The target is a putative Se/S carrier protein-like domain-containing protein from Bacillota, and the sequence used here may be just one domain of it. The site is a patch of helices and adjoining loops, with a mix of aromatic, aliphatic and charged side chains.

Target sequence: MKEYYIAVFKSKNYAMQIFYTLENHGYYFFNLISTPAQISGGCGYSIKFNRLSDIEYFRIVAGDLNSILQGVYSVERINGKRYYENITI

The starting binder, a nanobody: QVQLQESGGGLVQAGGSLRLSCAASGRTSSIYIVGWFRKAPGKEREFVAAIFSKSGTLYYADSVKGRFAFSRDNAKNTVYLQMNSLKPEDTAVYYCVAFVISNPGTRDSEGYSYWGQGTQVTVSS

Co-folded model of the target and the binder:
């Protein structure tokens, strides 16, 4: 069962800008997190979110999400261990 | 629940203009964002333009800035997308979308989206 999703950006500045922009608009169901070490090329911060469809908020505020996004990962816990899968959006 | 009906699509030559309309009905007071996305064959779905209902803040995709203009008529629960200087790469099905929030202002809030059926815009060279 998928537990949540992580959006990983090409720099921590992109993650922070998107997160705080959405929070300023009243969207509190995102979390700014440290990028998991298991994800290659992590840039300090990523955005955790619960529903894949919530990626659309990032598209709205980013101008061109594809230019700043490194990847999106689904996170699943199996027997107490987390697994990260890069997914196509 | 929210229902969205798009109109105004069609065939137009490059450099031309079209105006899309999207009429919202149902629980429209719960809409936090309303806007437009588009899908072209062989391409990923792309954000076009949207407004945050409370602040009135407009967002545009970089690819359409300066060419497209979003507007809203709150009395009619209708939004519009004026598309000018159209290019063949603007060819797509354009979808109106509304984003709503349950339990706003809390970490327990959840977002939902409602999508229209789409209207075809075709820009010939």
């Amino acid at each position: 069962m998928k537990e949540y999703y992580i959006a990983v950006f090409k720099s921590k500045n992109y993650a922070m800008q998107i997160f705080y922009t959405l929070e300023n608009h009243g969207y509190y169901f995102f979390n700014l997190i440290s990028t998991p070490a298991q994800i290659s090329g992590g840039c300090g911060y990523s955005i955790k979110f619960n529903r894949l469809s919530d990626i659309e908020y990032f598209r709205i505020v980013a101008g061109d999400l594809n230019s700043i996004l490194q990847g999106v990962y689904s996170v699943e816990r199996i027997n107490g261990k987390r697994y990260y899968e890069n997914i196509t959006i | 629940q929210v229902q969205l009906q798009e109109s105004g699509g069609g065939l137009v030559q490059a450099g031309g203009s079209l105006r899309l309309s999207c009429a919202a009905s149902g629980r429209t007071s719960s809409i936090y964002i309303v806007g437009w996305f588009r899908k072209a064959p062989g391409k990923e779905r792309e954000f076009v333009a949207a407004i945050f209902s409370k602040s009135g803040t407009l967002y545009y995709a970089d690819s359409v800035k300066g060419r497209f203009a979003f507007s809203r008529d709150n009395a009619k629960n209708t939004v519009y997308l004026q598309m000018n200087s159209l290019k063949p790469e603007d060819t797509a099905v354009y979808y109106c979308v509304a984003f709503v929030i349950s339990n706003p202002g809390t970490r327990d809030s959840e977002g939902y989206s409602y999508w229209g059926q789409g209207t075809q815009v075709t820009v010939s060279s």

All structures and mutation effects described here come from computation, and none has been measured in the laboratory. Residues are numbered sequentially along each chain, without an antibody numbering scheme.

At the start, binder I33, F37, F47, F52, Y59 and F99 gather around target I60, while binder Y32, I33, F52 and I101 lie against target Y27. Binder R45, R107 and E110 form salt bridges with target E56, E23 and R51, respectively.

The first candidate carries V100T in CDR3, where the valine only grazes target Y57. The mutation is predicted to be very helpful and is kept. Threonine touches Y57 just as lightly, and binder R107 loses a hydrogen bond to the backbone of target Y28, so the contacts do not explain the gain. Threonine resembles valine in shape but has a hydroxyl, which may favor a useful loop conformation.

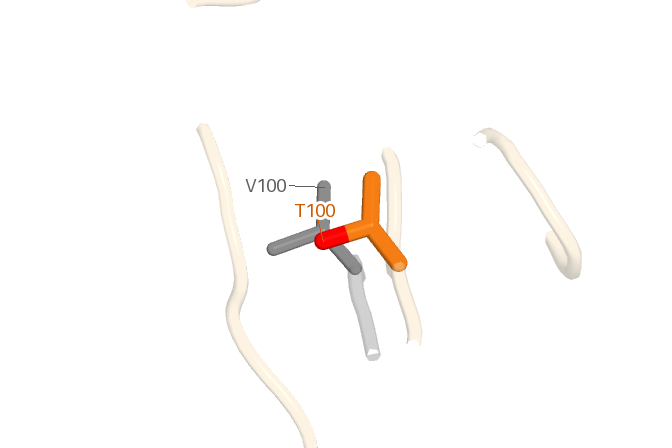
V100T, with no target residue near enough to draw; close-ups show the old side chain in gray, the new one in orange and any target residues in blue. These views use one predicted model apiece and draw its polar contacts as dashes; some don't hold up in repeat predictions, and the text doesn't count them.

Next, E110D shortens a CDR3 glutamate that both rests against target R51 and forms a salt bridge with it. This is predicted to be harmful, so glutamate stays. Aspartate preserves the salt bridge but loses the packing, which suggests that the extra methylene contributes in this design.

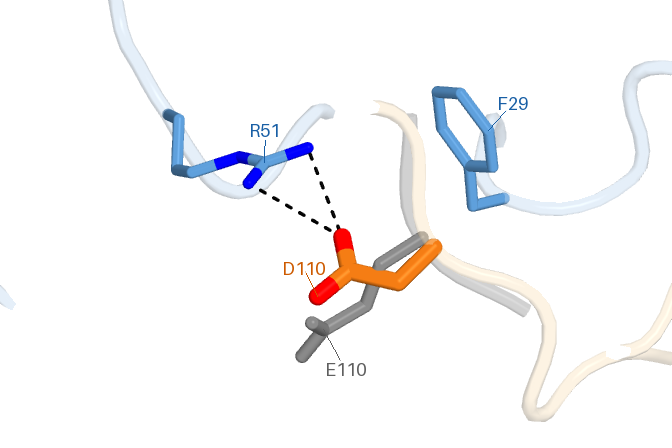
E110D with target F29 and R51.

S109R replaces a CDR3 serine that lightly brushes target Y28 and F29. Predicted to be very harmful, it is dropped. The arginine's backbone hydrogen-bonds to target R51, and binder T57 now meets target H25. Added contacts need not mean a better design: a long, positive side chain near R51 may repel it or displace the loop.

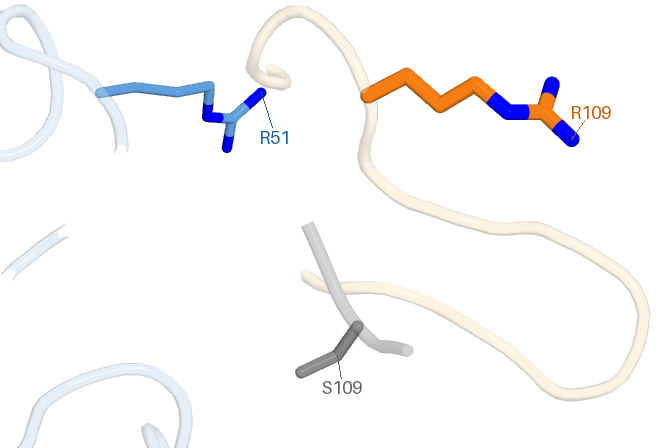
S109R with target R51, the old binder overlaid on the new pose.

Y32G/F99N/T100V/G111E alters CDR1 and CDR3 together. Binder Y32 leans on target Y27, F99 sits against target E56, Y57 and I60, T100 skims Y57, and the G111 backbone hydrogen-bonds to target R51. The combination is predicted to be very harmful and is discarded. It yields no reliable model of the complex, so there are no new contacts to read. Losing two aromatic rings is a plausible cause, though the candidate also undoes the helpful threonine.

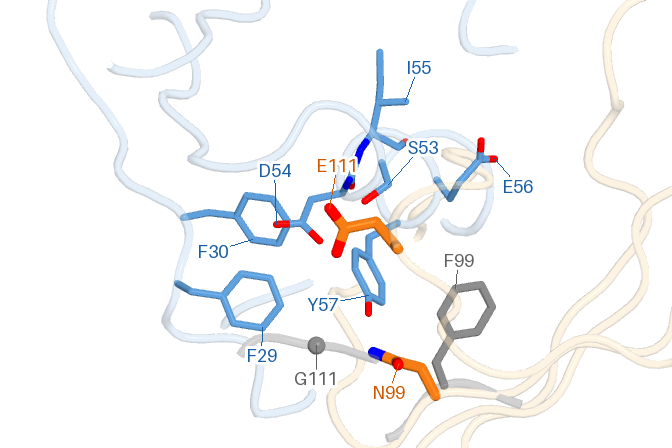
F99N/G111E overlaid on the earlier design's pose, with target F29, F30, S53, D54, I55, E56 and Y57.

In CDR2, F52W enlarges a ring that contacts target H25, Y27, I60 and V61. The prediction is that this is very harmful, and phenylalanine remains. Tryptophan gains a hydrogen bond to H25 and still reaches I60 and V61, but leaves Y27. Binder Y59 loses its own bond to H25, and binder D62 no longer rests on target G63. The larger ring probably disturbs the fit of its neighbors.

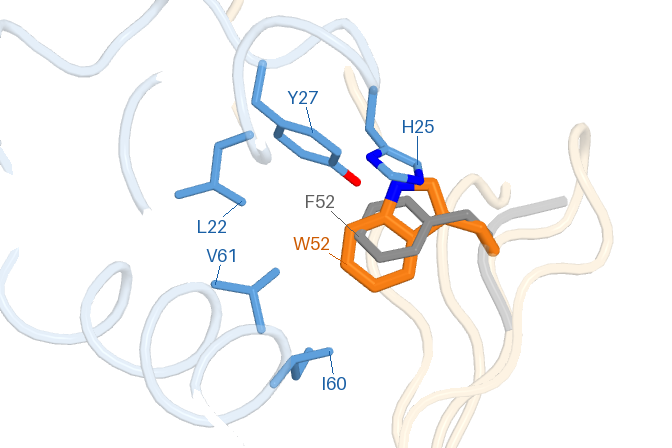
F52W among target L22, H25, Y27, I60 and V61.

Y32N/S113I changes the CDR1 tyrosine lying against target Y27 and a CDR3 serine with no lasting target contact. The pair is predicted to be helpful and joins T100 in the best design so far. N32 stays against Y27 and hydrogen-bonds both to it and to the backbone of target H25, while I113 packs against target E56 and Y57. Among other shifts, binder I101 and G105 reach target G26, the latter through a backbone hydrogen bond, and binder F52 leaves Y27. Either the new polar bonds or the added nonpolar surface could account for the gain.

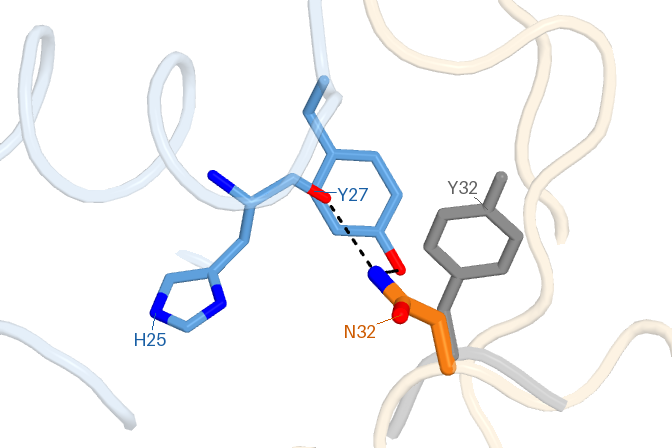
Y32N beside target H25 and Y27.

The next candidate is S55D/T100V/I101L/S109A. Binder S55 in CDR2 grazes target H25. In CDR3, the T100 backbone now hydrogen-bonds to target Y27, I101 covers target G26 and Y27, and S109 bonds to the backbone of target Y28. These mutations are predicted to be harmful together and are not adopted. D55 remains peripheral and L101 contacts target Y27 and F29, but the hydrogen bonds from binder positions 100, 105 and 109 disappear. Binder R107 regains its bond to Y28, yet the overall hold on this target loop may be looser.

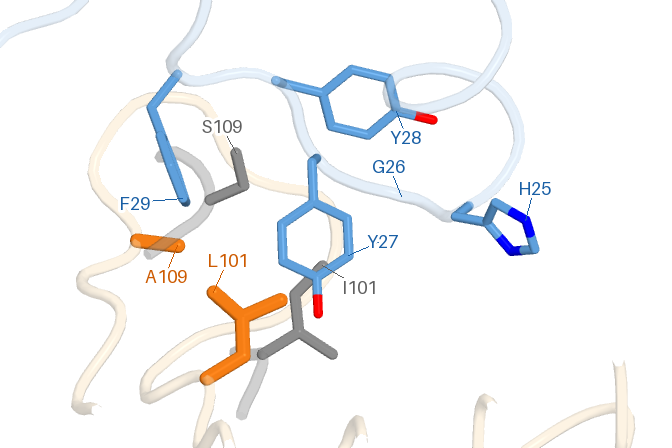
I101L/S109A with target H25, G26, Y27, Y28 and F29.

N32Y/S55A/S109V/G111H replaces the lightly engaged S55 and three hydrogen-bonding binder residues: N32 bonds to target H25 and Y27, S109 to target Y28, and G111 to target R51. The set is predicted to be very harmful and is left behind. H111 retains the backbone bond, adds bonds to target R51 and D54, and packs against target F29, R51 and Y57. Y32 and V109, however, offer only packing. Their lost hydrogen bonds may outweigh the gains, or histidine may strain a loop suited to glycine.

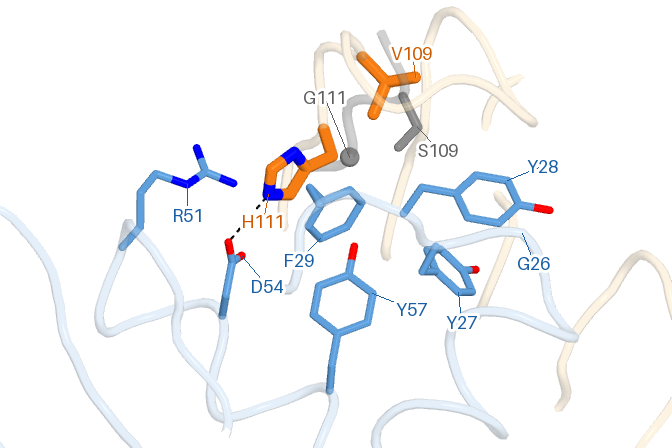
G111H/S109V with target G26, Y27, Y28, F29, R51, D54 and Y57.

In F52I/I101L/S102N/Y112D, the outgoing F52 touches target H25 and V61, I101 touches target G26 and Y27, and Y112 lies against target R51, while S102 has no stable partner. This candidate is predicted to be helpful, and all four mutations carry forward. I52 keeps only the H25 contact, L101 keeps both of its predecessor's, and N102 stays unengaged. D112 forms a salt bridge with R51. That charge pairing is an appealing explanation, although it is never tested alone.

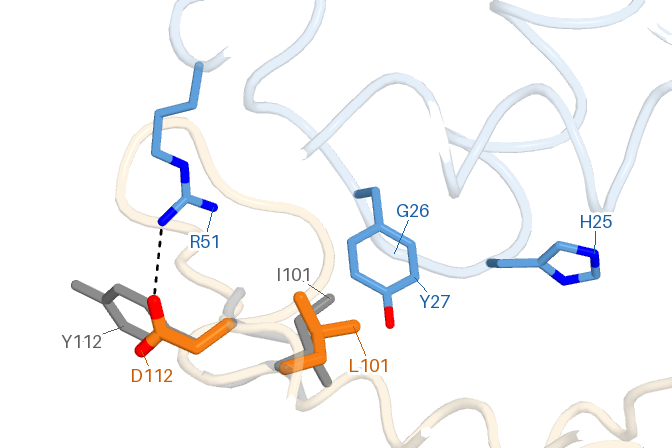
I101L/Y112D with target H25, G26, Y27 and R51.

R107V/E110W removes two CDR3 charges that by now only brush target Y28 and F29, respectively. The swap is predicted to be harmless but brings no clear benefit, so the best design so far stands. Valine and tryptophan make the same faint contacts. Position 110 probably matters less now that it no longer pairs with target R51, a reminder that a position's tolerance can depend on the surrounding design.

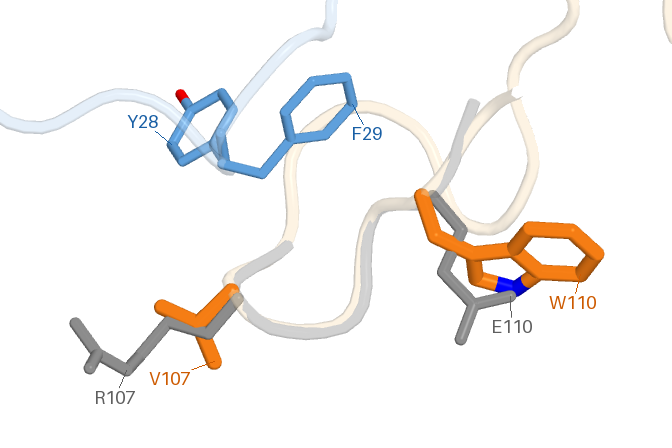
R107V/E110W near target Y28 and F29.

F99L/G105I changes the binder ring seated against target E56, Y57 and I60, and the glycine that bonds backbone to backbone with target G26. It is predicted to be very harmful, and neither mutation is kept. L99 holds Y57 and I60 but loses E56, I105 makes no lasting contact, and binder S109 loses its bond to target Y28. Leucine may fill the space less well than a flat ring, though a change in loop shape could also contribute.

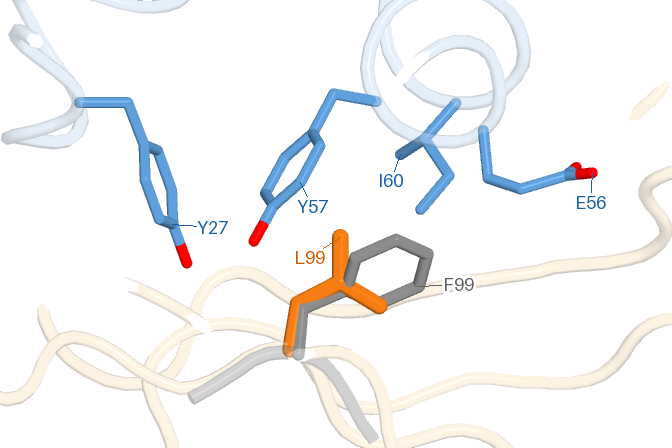
F99L with target Y27, E56, Y57 and I60.

G105Q/T106F replaces the same glycine, along with a threonine that skims target Y28. This pair is predicted to be harmless, with too little difference to adopt it. Neither new residue steadily touches the target. The bonds to target G26 and Y28 go, as does some packing, while the backbones of binder F99 and T100 gain bonds to target Y27, perhaps in compensation. Glycine thus seems replaceable, which casts suspicion on F99L in the previous candidate, although isoleucine and glutamine need not behave alike.

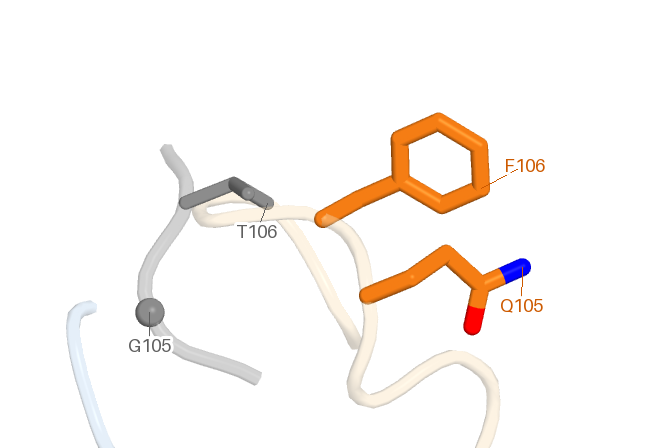
G105Q/T106F, the old binder overlaid on the new pose, with no target residue near enough to draw.

Y59Q/L101W/G105Y/T106Y revisits those two positions and adds two more. Binder Y59 in CDR2 hydrogen-bonds to target H25 and covers target I60 and V61, while L101 rests on target G26 and Y27. The candidate is predicted to be very harmful and is set aside. Q59 scarcely reaches I60 and V61, and none of the three new aromatic residues finds a steady partner. Lost packing at positions 59 and 101 is a likely cause.

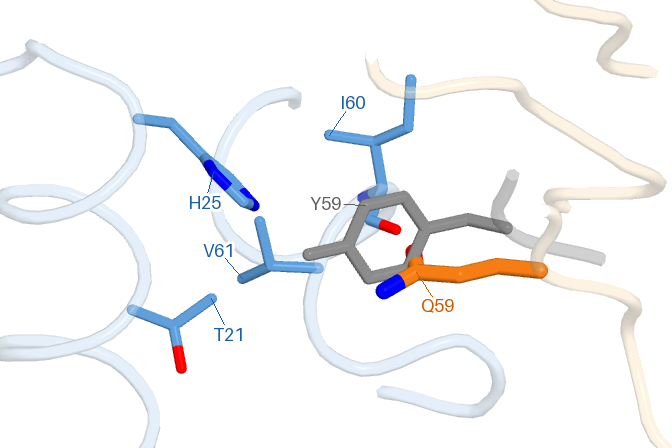
Y59Q with target T21, H25, I60 and V61.

N32Y/L101S changes two binder neighbors of target Y27: the asparagine bonded to it and to target H25, and the leucine lying across it and target G26. Together they are predicted to be very harmful, so N32 and L101 stay. Y32 touches Y27 without either hydrogen bond, S101 loses steady contact, and binder S109 releases target Y28. This target loop appears to need both well-placed polar groups and nonpolar cover, but the two effects cannot be separated here.

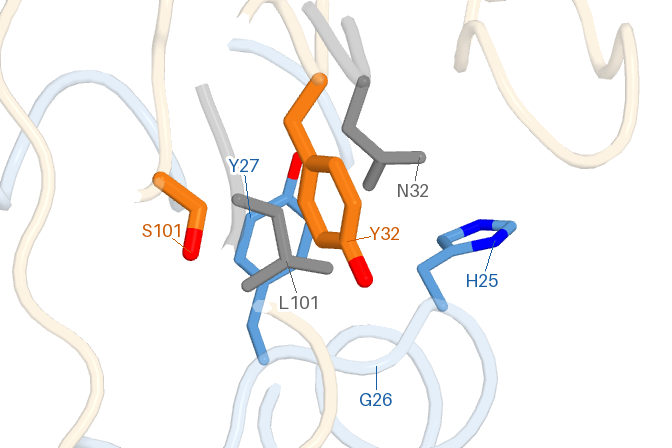
N32Y/L101S with target H25, G26 and Y27.

T100A trims a CDR3 threonine that only lightly touches target Y27 and Y57. The mutation is predicted to be very harmful and is rejected. Alanine still grazes Y57, but binder N32 loses its bond to the backbone of target H25, and binder L101 and G105 both let go of target G26. Since valine and alanine each fare much worse, threonine's branched shape and hydroxyl may together help position the binding loops.

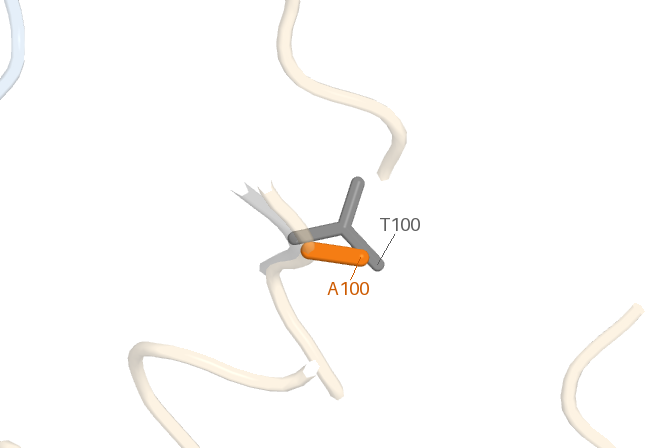
T100A, with no target residue near enough to draw.

F99R/E110K puts positive charges in place of the binder ring that contacts target E56, Y57 and I60 and the glutamate that brushes target F29. The result is predicted to be very harmful and is not retained. No dependable arrangement of the complex emerges, so contacts cannot supply the reason. Position 110 has already accepted tryptophan, which points toward the cost of burying arginine at 99, though lysine near target R51 could also be unfavorable.

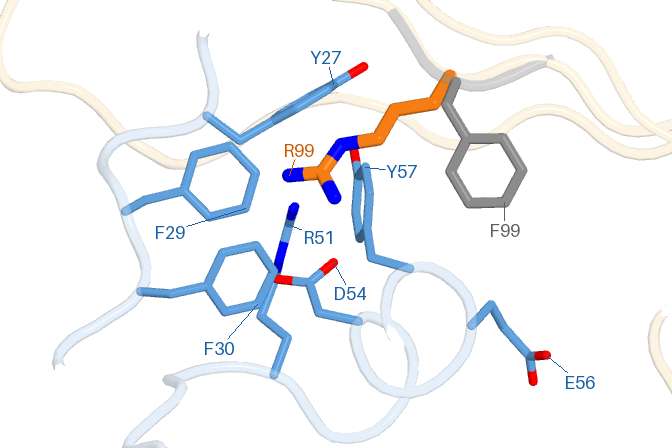
F99R overlaid on the earlier design's pose, with target Y27, F29, F30, R51, D54, E56 and Y57.

The best design overall carries Y32N/F52I/V100T/I101L/S102N/Y112D/S113I. It is predicted to be far better than the starting nanobody, and its interface is modelled with confidence.

Final sequence: QVQLQESGGGLVQAGGSLRLSCAASGRTSSINIVGWFRKAPGKEREFVAAIISKSGTLYYADSVKGRFAFSRDNAKNTVYLQMNSLKPEDTAVYYCVAFTLNNPGTRDSEGDIYWGQGTQVTVSS

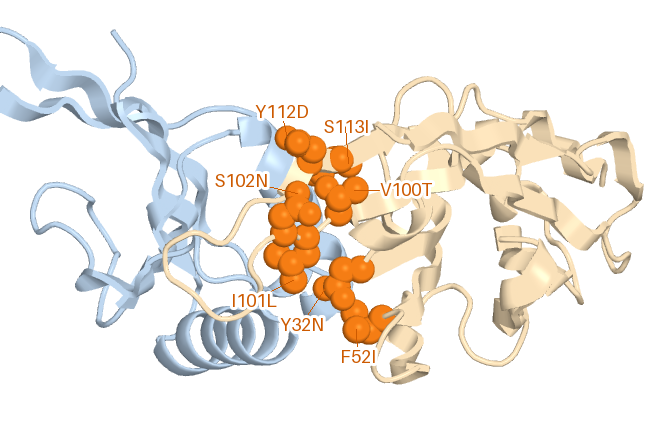
The final complex, with the target in pale blue, the binder in pale orange and the side chains that differ from the start as orange spheres.

For this target, the predictions favor a nonpolar and aromatic surface over target Y57, I60 and V61, supplied by binder I33, F37, F47, Y59 and F99 and extended by I113. Along target H25 to Y28, they favor small hydrogen-bonding side chains at binder positions 32 and 109 and medium-sized nonpolar ones at 52 and 101. Complementary charges flank this core, with binder R45 facing target E56 and binder D112 facing target R51, which also bonds to the backbone of binder G111. Threonine at binder position 100 has the clearest individual support, despite hardly touching the target.

The predictions argue against tryptophan at binder position 52, arginine at 109, and valine or alanine at 100. With less certainty, because the mutations come in groups, they also argue against removing the rings at 59 and 99, restoring tyrosine at 32, or making 101 very small or very bulky. Positions 105, 106, 107 and 110 tolerate some substitutions in the final design, but with no predicted gain.